# Nanobody design against a DUF4242 domain-containing protein

The target is a DUF4242 domain-containing protein from an Actinomycetes bacterium.

Target sequence: MRRYLAIHPVAYDKEELGQLAKLQLPAGVTWRYTWCALGDGKTFCEWEAPNRQTVEDILRESGTPCEGIYEVEHYDVKSGDLD

Starting nanobody, numbered sequentially: DVQLQESGGGLVQAGGSLRLSCAASGSIDSFVVLGWWRQAPGKEREFVARILSGGSTLLADSVKGRFTISIDSAENTLALQMNRLKPEDTAVYYCFALNSLSYWGQGTQVTVSS

Predicted complex (target, then binder):
Amino acid sequence: MRRYLAIHPVAYDKEELGQLAKLQLPAGVTWRYTWCALGDGKTFCEWEAPNRQTVEDILRESGTPCEGIYEVEHYDVKSGDLD
Amino acid sequence: DVQLQESGGGLVQAGGSLRLSCAASGSIDSFVVLGWWRQAPGKEREFVARILSGGSTLLADSVKGRFTISIDSAENTLALQMNRLKPEDTAVYYCFALNSLSYWGQGTQVTVSS
């Protein structure tokens, strides 16, 4: 399982995210967290997926503009561990 | 099992308008995303517009200010109002709907003559 961060030039508010969250995703795909930079018109979405292409396909089919998708690891500063 | 059927395509002169409609066999309000894509000969299918179930819209840069997407819940239809049409808008236009699966219509031809 790999973790991806997708960057979007669109600011989604809580209501819009709640609507999109109703999508049923393929097996092995999880939309985990989203950071909303409403003031800057950007959204950052964390995914777990088998590969980058799976995330790309979901975003394309939903008509979601995307500036980039990066494979990432989450470093917890307090613990000093990757999690 | 969900069927989408487009209508409203045709031949129009540049600068003109067309309104596309998409009828669904099931309740259109049950979909999370509804939208329009188009495909010109020899090109890949490209995004035009989408509307979320709560009414939020997004349009491709190439059609902003000219096209408007809307839902008519009473008629159970998705619409695309296309104004100030250009020859570059010539394509087959496809209705799509998304919840757990994506559903596509058969397409309607829009031809814009110069």

Every structure and effect described here is a computed prediction rather than a measurement.

## The three CDR loops

Problem: Would the binder be predicted to bind better or worse after changing its Gly54 to Asn, Leu98 to Tyr and Leu101 to Asp?

Solution: Neither, it should be similar. In CDR2, position 54 trades a backbone hydrogen bond to the target's Gln19 for packing against it. In CDR3, Tyr98 keeps leucine's contacts with target Leu23 and Ser62 and adds Glu61, while position 101 makes no lasting contact either way. The starting design stays.

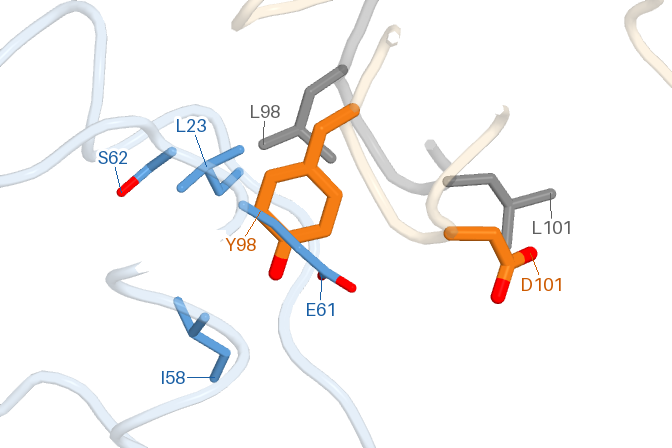
Leu98 to Tyr and Leu101 to Asp near target Leu23, Ile58, Glu61 and Ser62, with old side chains gray, new ones orange and target residues blue. Throughout, dashed lines are the polar contacts of just the one model drawn; the description keeps to bonds found in a majority of the models.

Problem: Up, down or flat: how does changing Val32 to Gln affect predicted binding?

Solution: Down. This CDR1 valine rests against the target's Lys22 and Leu23, and with glutamine the binder cannot be placed reliably. A longer, polar side chain probably suits that greasy patch poorly.

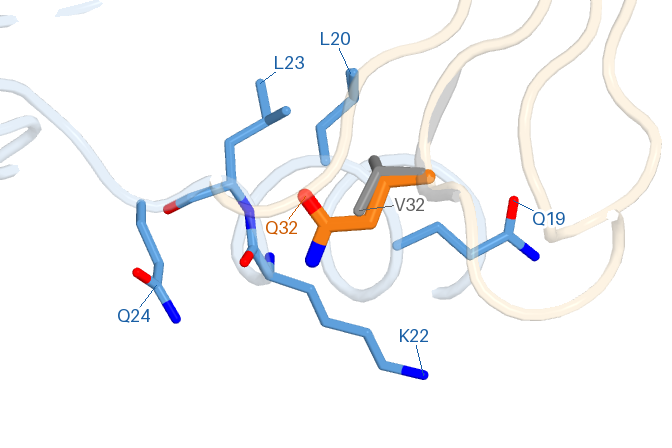
Val32 to Gln, laid onto the earlier pose, near target Lys22 and Leu23.

Problem: How is predicted binding affected by Gly54 to Asn alone?

Solution: It isn't, really. Packing against the target's Gln19 again replaces the backbone hydrogen bond, apparently an even trade. Glycine stays.

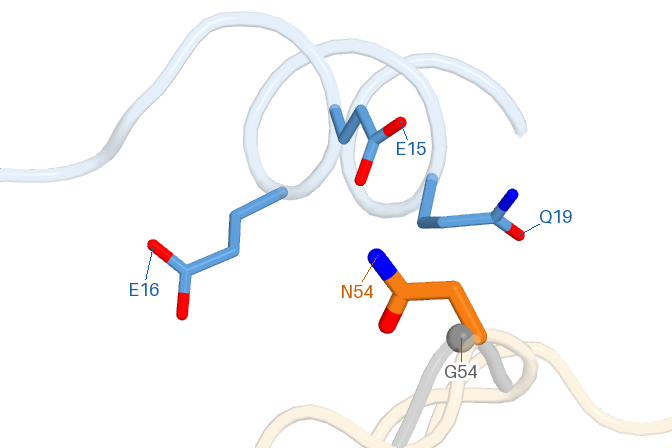
Gly54 to Asn beside target Glu15, Glu16 and Gln19.

Problem: Should the binder do better or worse with Val33 to Leu, Leu52 to Glu and Gly55 to Arg?

Solution: Worse, the prediction says, and no dependable pose emerges. Originally, Val33 grazes the target's Leu20 and Ser62, Leu52 lies against Glu16 and Leu20, and Gly55 has no regular partner. Putting an acid beside the target's Glu16 is a plausible culprit, but the changes are not tested separately.

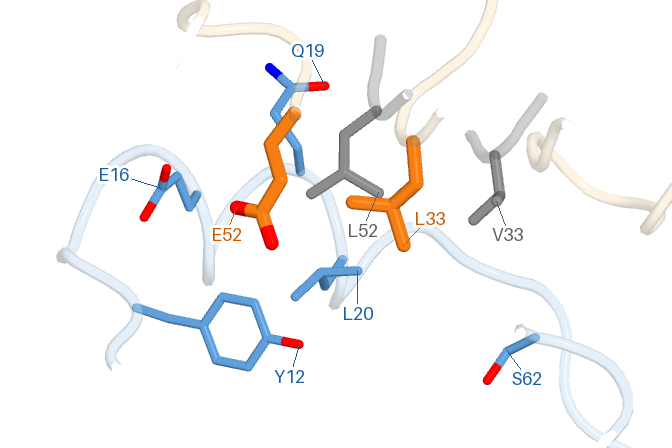
Leu52 to Glu and Val33 to Leu near target Glu16, Leu20 and Ser62.

Problem: Does predicted binding go up, go down or stay flat with Val32 to Lys, Leu52 to Phe and Leu98 to Tyr?

Solution: Down, again without a reliable pose. All three original side chains pack against the target. Tyr98 was tolerated in an earlier combination, so suspicion falls on Lys32, a positive charge near the target's Lys22, or on the bulkier Phe52.

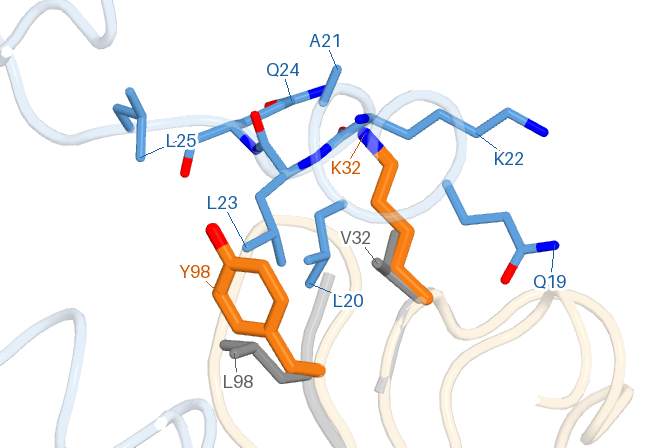
Leu98 to Tyr and Val32 to Lys, laid onto the earlier pose, beside target Gln19 through Leu25.

## CDR2 and CDR3 at the target's loops

Problem: How is modelled binding affected by Arg50 to Gln, Leu98 to Ser and Ser100 to Phe?

Solution: Positively, by a wide margin. Gln50 keeps arginine's hydrogen bond to the target's Tyr12 and adds one to the backbone of Gly63. Ser98 gives up packing on target Leu23, stays against Ser62 and hydrogen bonds to the Glu61 backbone. Phe100, like the serine before it, rests on target Gln24.

Nearby, the binder's Phe47 moves from target Gly63 to Pro65, and its Ser56 switches hydrogen bond partners from Glu16 to Gln19. The new bonds to the target's backbone may anchor the binder, though no single change can take the credit. This variant becomes the best design so far.

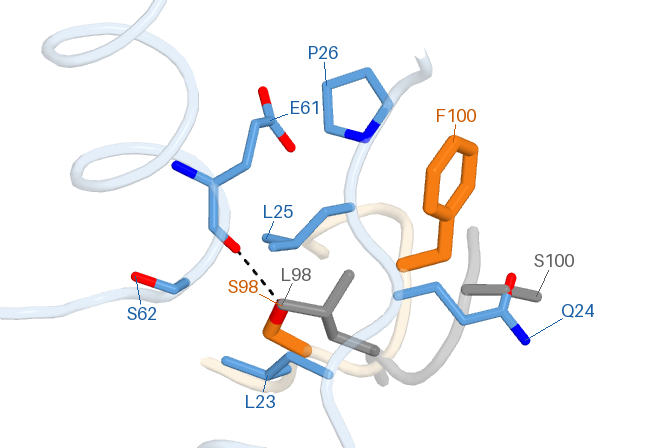
Leu98 to Ser and Ser100 to Phe among target Leu23 through Pro26, Glu61 and Ser62.

Problem: Would the binder be expected to bind better or worse after Leu58 to Pro?

Solution: Better. At this end of CDR2, leucine touches the target's Val10, Tyr12 and Glu16, and proline keeps Tyr12 and Glu16. The binder's framework Trp37 also gains contact with target Thr64. Proline's ring restricts the backbone and may steady a favorable shape. Pro58 is carried forward.

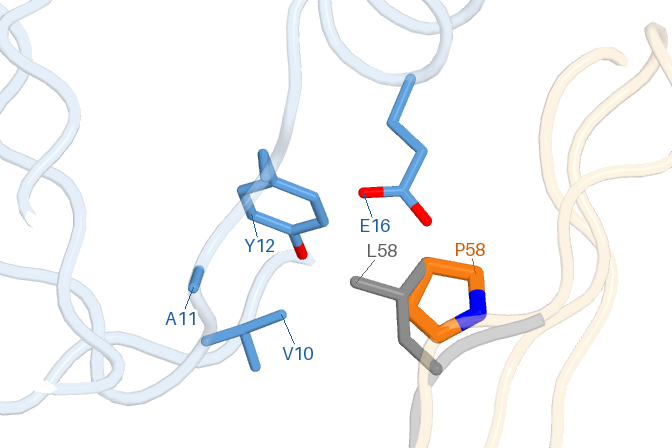
Leu58 to Pro beside target Val10, Tyr12 and Glu16.

## CDR3 beside the target's Glu61 and Ser62

Problem: Up, down or flat: what does Ser98 to Asp do to predicted binding?

Solution: Sharply down, with no trustworthy pose. Serine's hydroxyl can donate a hydrogen bond to the backbone of the target's Glu61. Aspartate's charged side chain cannot, and it probably repels that glutamate too.

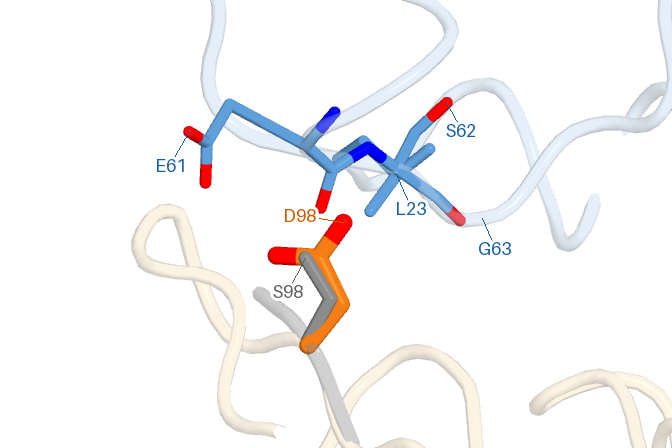
Ser98 to Asp, laid onto the earlier pose, near target Glu61 and Ser62.

Problem: How is predicted binding affected by Phe96 to Ser?

Solution: Negatively, and severely. The phenyl ring covers the target's Ser62 and Gly63, whereas serine makes no sustained contact and likely leaves a gap. The binder's Ser102 also shifts its hydrogen bonding toward the backbone of target Glu61.

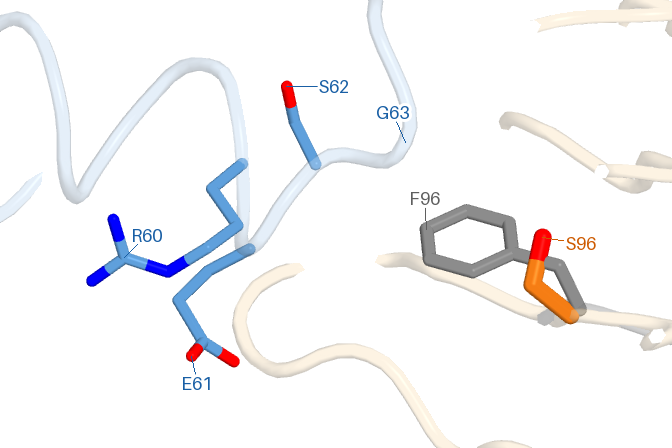
Phe96 to Ser beside target Arg60 through Gly63.

Problem: Would binding be predicted to get better or worse after Ser102 to His?

Solution: Worse. Serine packs against the target's Glu61 and hydrogen bonds to it through both backbone and side chain. Histidine keeps only the packing. The disturbance seems to spread along CDR3, as Asn99 loses a backbone hydrogen bond to target Gln24 and Phe100 leaves Pro26.

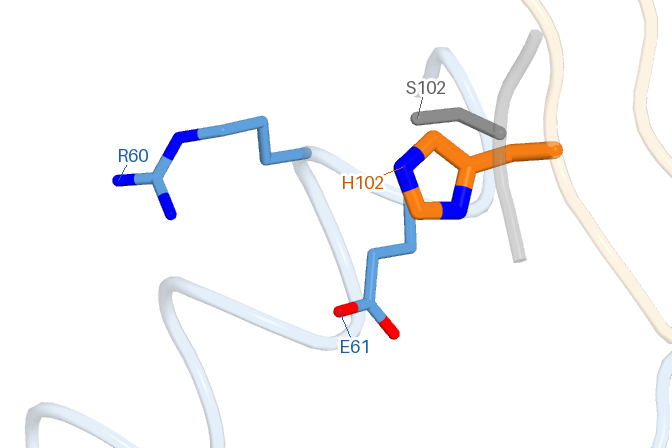
Ser102 to His beside target Arg60 and Glu61.

Problem: Is predicted binding up, down or flat with Ser102 to Glu?

Solution: Flat. Glutamate loses the hydrogen bonds to the target's Glu61 and sits close to its like charge, but forms a salt bridge with the target's Arg60. The gain and the costs appear to cancel, and serine stays.

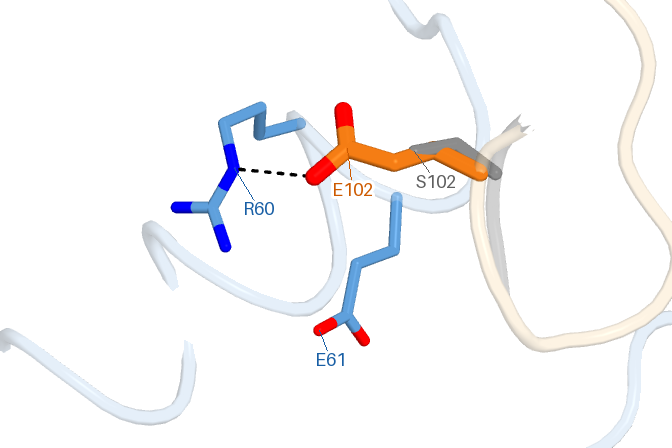
Ser102 to Glu beside target Arg60 and Glu61.

## Side chains facing the target's helices

Problem: How is computed binding affected by Leu52 to Ile?

Solution: Negatively. Isoleucine keeps leucine's contacts with the target's Glu16, Gln19 and Leu20, and even adds Tyr12. However, the binder's Val32 leaves target Lys22, Val33 leaves Leu23, and Gly54 loses its hydrogen bond to Gln19. Branching closer to the backbone may nudge these loops out of place.

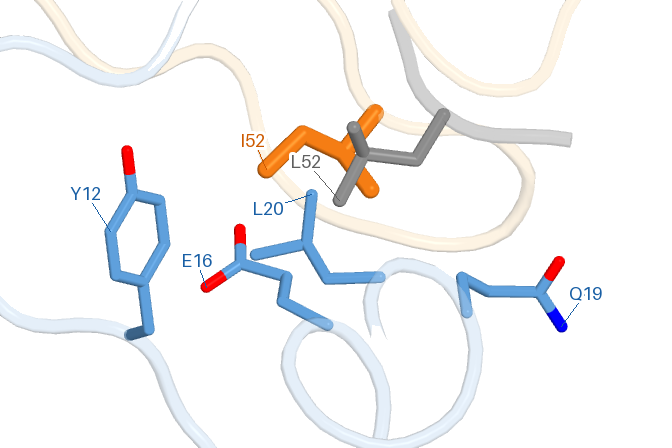
Leu52 to Ile among target Tyr12, Glu16, Gln19 and Leu20.

Problem: Should the binder bind better or worse after Ser102 to Leu?

Solution: Much worse, by prediction. Leucine keeps the packing and backbone hydrogen bond to the target's Glu61, but its side chain offers neither a hydrogen bond nor a compensating salt bridge. Elsewhere, the binder's Trp37, Phe96 and Phe100 lose target Thr64, Ser62 and Pro26, respectively.

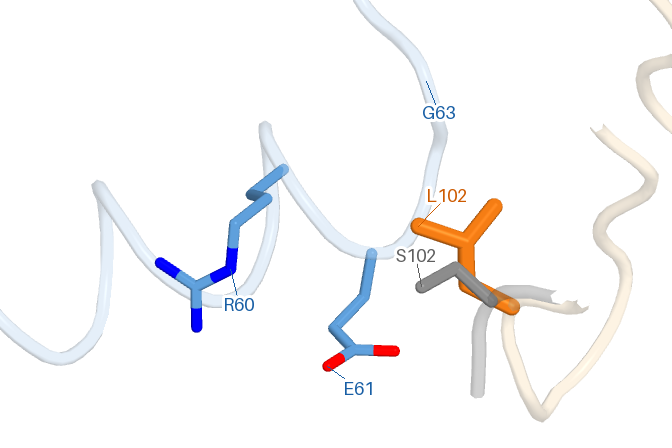
Ser102 to Leu near target Arg60, Glu61 and Gly63.

Problem: Up, down or flat: where does Ser98 to Ala send predicted binding?

Solution: Down. Removing the hydroxyl removes the hydrogen bond to the backbone of the target's Glu61, and alanine only brushes Leu23 and Glu61. The binder's Asn99, Phe100 and Ser102 also lose interactions, suggesting that the hydroxyl helps position CDR3.

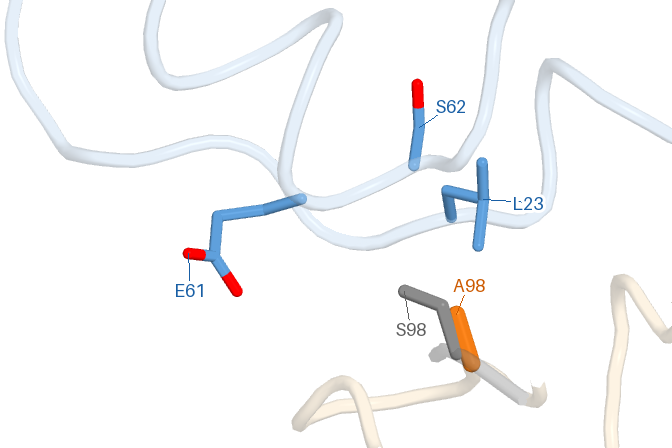
Ser98 to Ala near target Leu23, Glu61 and Ser62.

Problem: How is predicted binding affected by Phe100 to Met?

Solution: Positively. Phenylalanine lies along the target's Gln24, Leu25 and Pro26, whereas methionine reaches Leu23, Ile58 and Ser62. Its flexible, nonpolar chain seems to fit this hydrophobic spot well enough to outweigh the lost backbone bond between binder Asn99 and target Gln24. Met100 joins the best design so far.

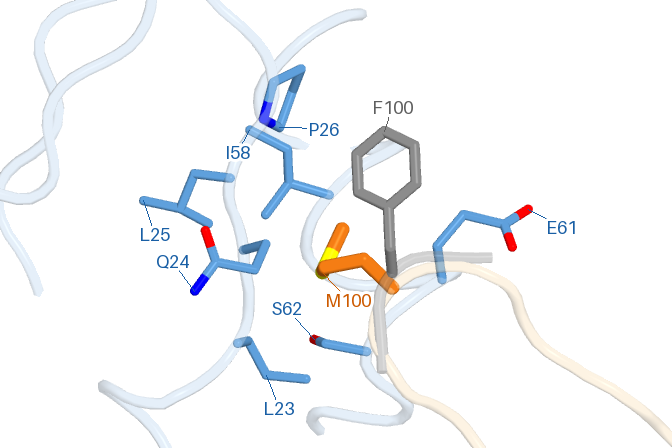
Phe100 to Met between target Leu23 through Pro26 and Ile58, Glu61 and Ser62.

Problem: Would the binder be expected to fare better or worse with Val33 to Leu, Ser53 to Leu and Ser102 to Thr?

Solution: Far worse. Positions 33 and 53 touch the target only lightly, before and after. Thr102 hydrogen bonds to the backbone of target Glu61 and Ser62, replacing serine's bonds to Glu61. New hydrogen bonds appear elsewhere, but the binder's Phe96 loses target Ser62 and Met100 loses Leu23. The added bulk may unsettle the packing, though which change is responsible is unclear.

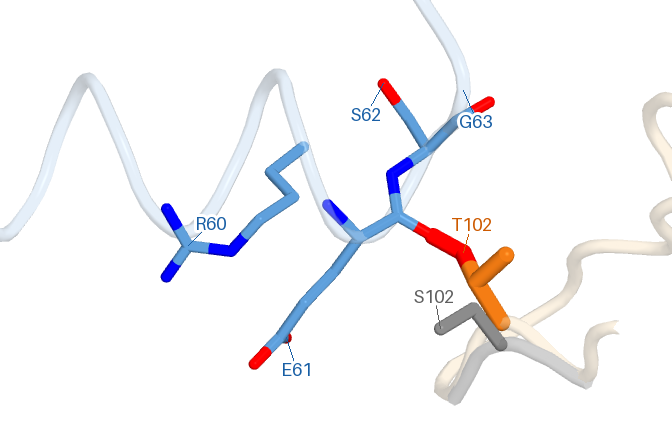
Ser102 to Thr beside target Arg60 through Gly63.

## Around the target's Glu16 to Leu23 stretch

Problem: Does modelled binding go up, go down or stay flat with Leu52 to Gln, Gly54 to Ser and Ser98 to Gln?

Solution: Steeply down, and the pose shifts. Gln52 trades leucine's packing for contact with the target's Tyr12 and hydrogen bonds to Glu16 and the Ala11 backbone. Ser54 bonds to target Glu16 instead of Gln19, and Gln98 to the backbone of Ser62 instead of Glu61. The binder's Val32 leaves target Lys22 and Leu23, and Gln50 loses Gly63. The new polar contacts apparently cannot replace the original fit.

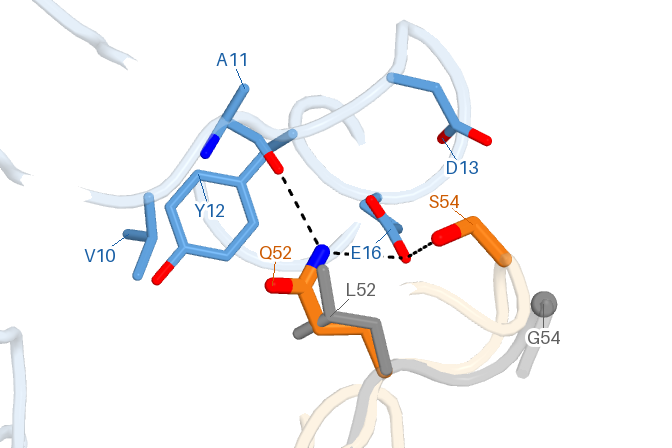
Leu52 to Gln and Gly54 to Ser near target Ala11, Tyr12 and Glu16, with the old binder laid onto the new pose.

Problem: How is predicted binding affected by Ser56 to Asn?

Solution: Negatively. Asparagine preserves this CDR2 position's packing on the target's Glu16 and hydrogen bond to Gln19, and adds packing on Gln19, so local contacts do not explain the drop. The cost may lie with the binder's Met100, which leaves target Leu23, Ile58 and Ser62 for Gln24.

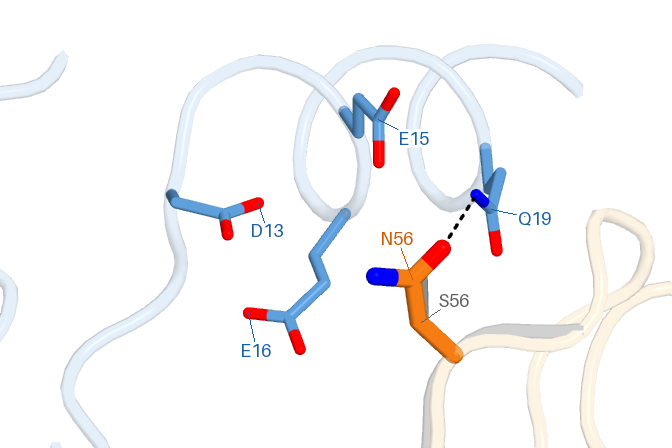
Ser56 to Asn beside target Glu16 and Gln19.

Problem: Would the binder be predicted to bind better or worse after Val32 to Tyr?

Solution: Worse. Tyrosine loses valine's hold on the target's Lys22 and Leu23 and finds no stable replacement, while the binder's Met100 again loses its hydrophobic spot. Like glutamine and lysine, tyrosine is probably too long or too polar here.

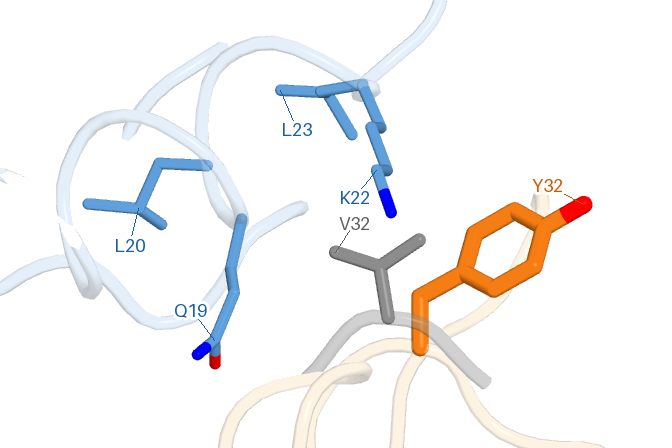
Val32 to Tyr near target Lys22 and Leu23.

## The interface as a whole

The best design overall carries Arg50 to Gln, Leu58 to Pro, Leu98 to Ser and Ser100 to Met. It has a confidently modelled interface and is predicted to bind far better than the starting design.

Final sequence: DVQLQESGGGLVQAGGSLRLSCAASGSIDSFVVLGWWRQAPGKEREFVAQILSGGSTPLADSVKGRFTISIDSAENTLALQMNRLKPEDTAVYYCFASNMLSYWGQGTQVTVSS

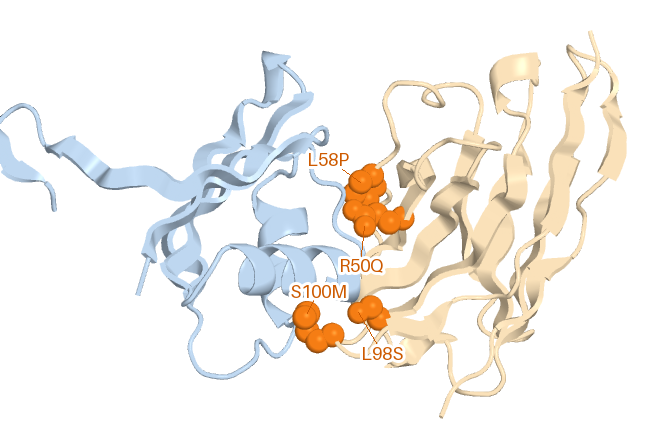
The whole final complex, with the target pale blue, the binder pale orange and side chains that differ from the start as orange spheres.

The predictions favor nonpolar side chains of the right shape: a compact Val32 against the target's Lys22 and Leu23, Leu52 against Glu16, Gln19 and Leu20, an aromatic Phe96 over Ser62 and Gly63, and a flexible Met100 reaching Leu23 and Ile58. Binder Pro58 rests on target Tyr12, while the framework's Trp37 and Phe47 cover the loop around target Pro65.

They also favor small, neutral hydrogen bond partners: binder Ser98 and Ser102 at the target's Glu61, and Ser56 at Gln19. Binder Gln50, tested only in combination, links target Tyr12 and Gly63. Asparagine at binder position 54 and glutamate at 102 are tolerated without benefit.

The predictions argue against long or polar side chains at binder position 32, reshaping Leu52, enlarging Ser56, shrinking Phe96, placing an acid at 98, and losing the hydroxyl at 98 or 102 without compensation. An added contact seems to help little when it pulls the other loops off the target.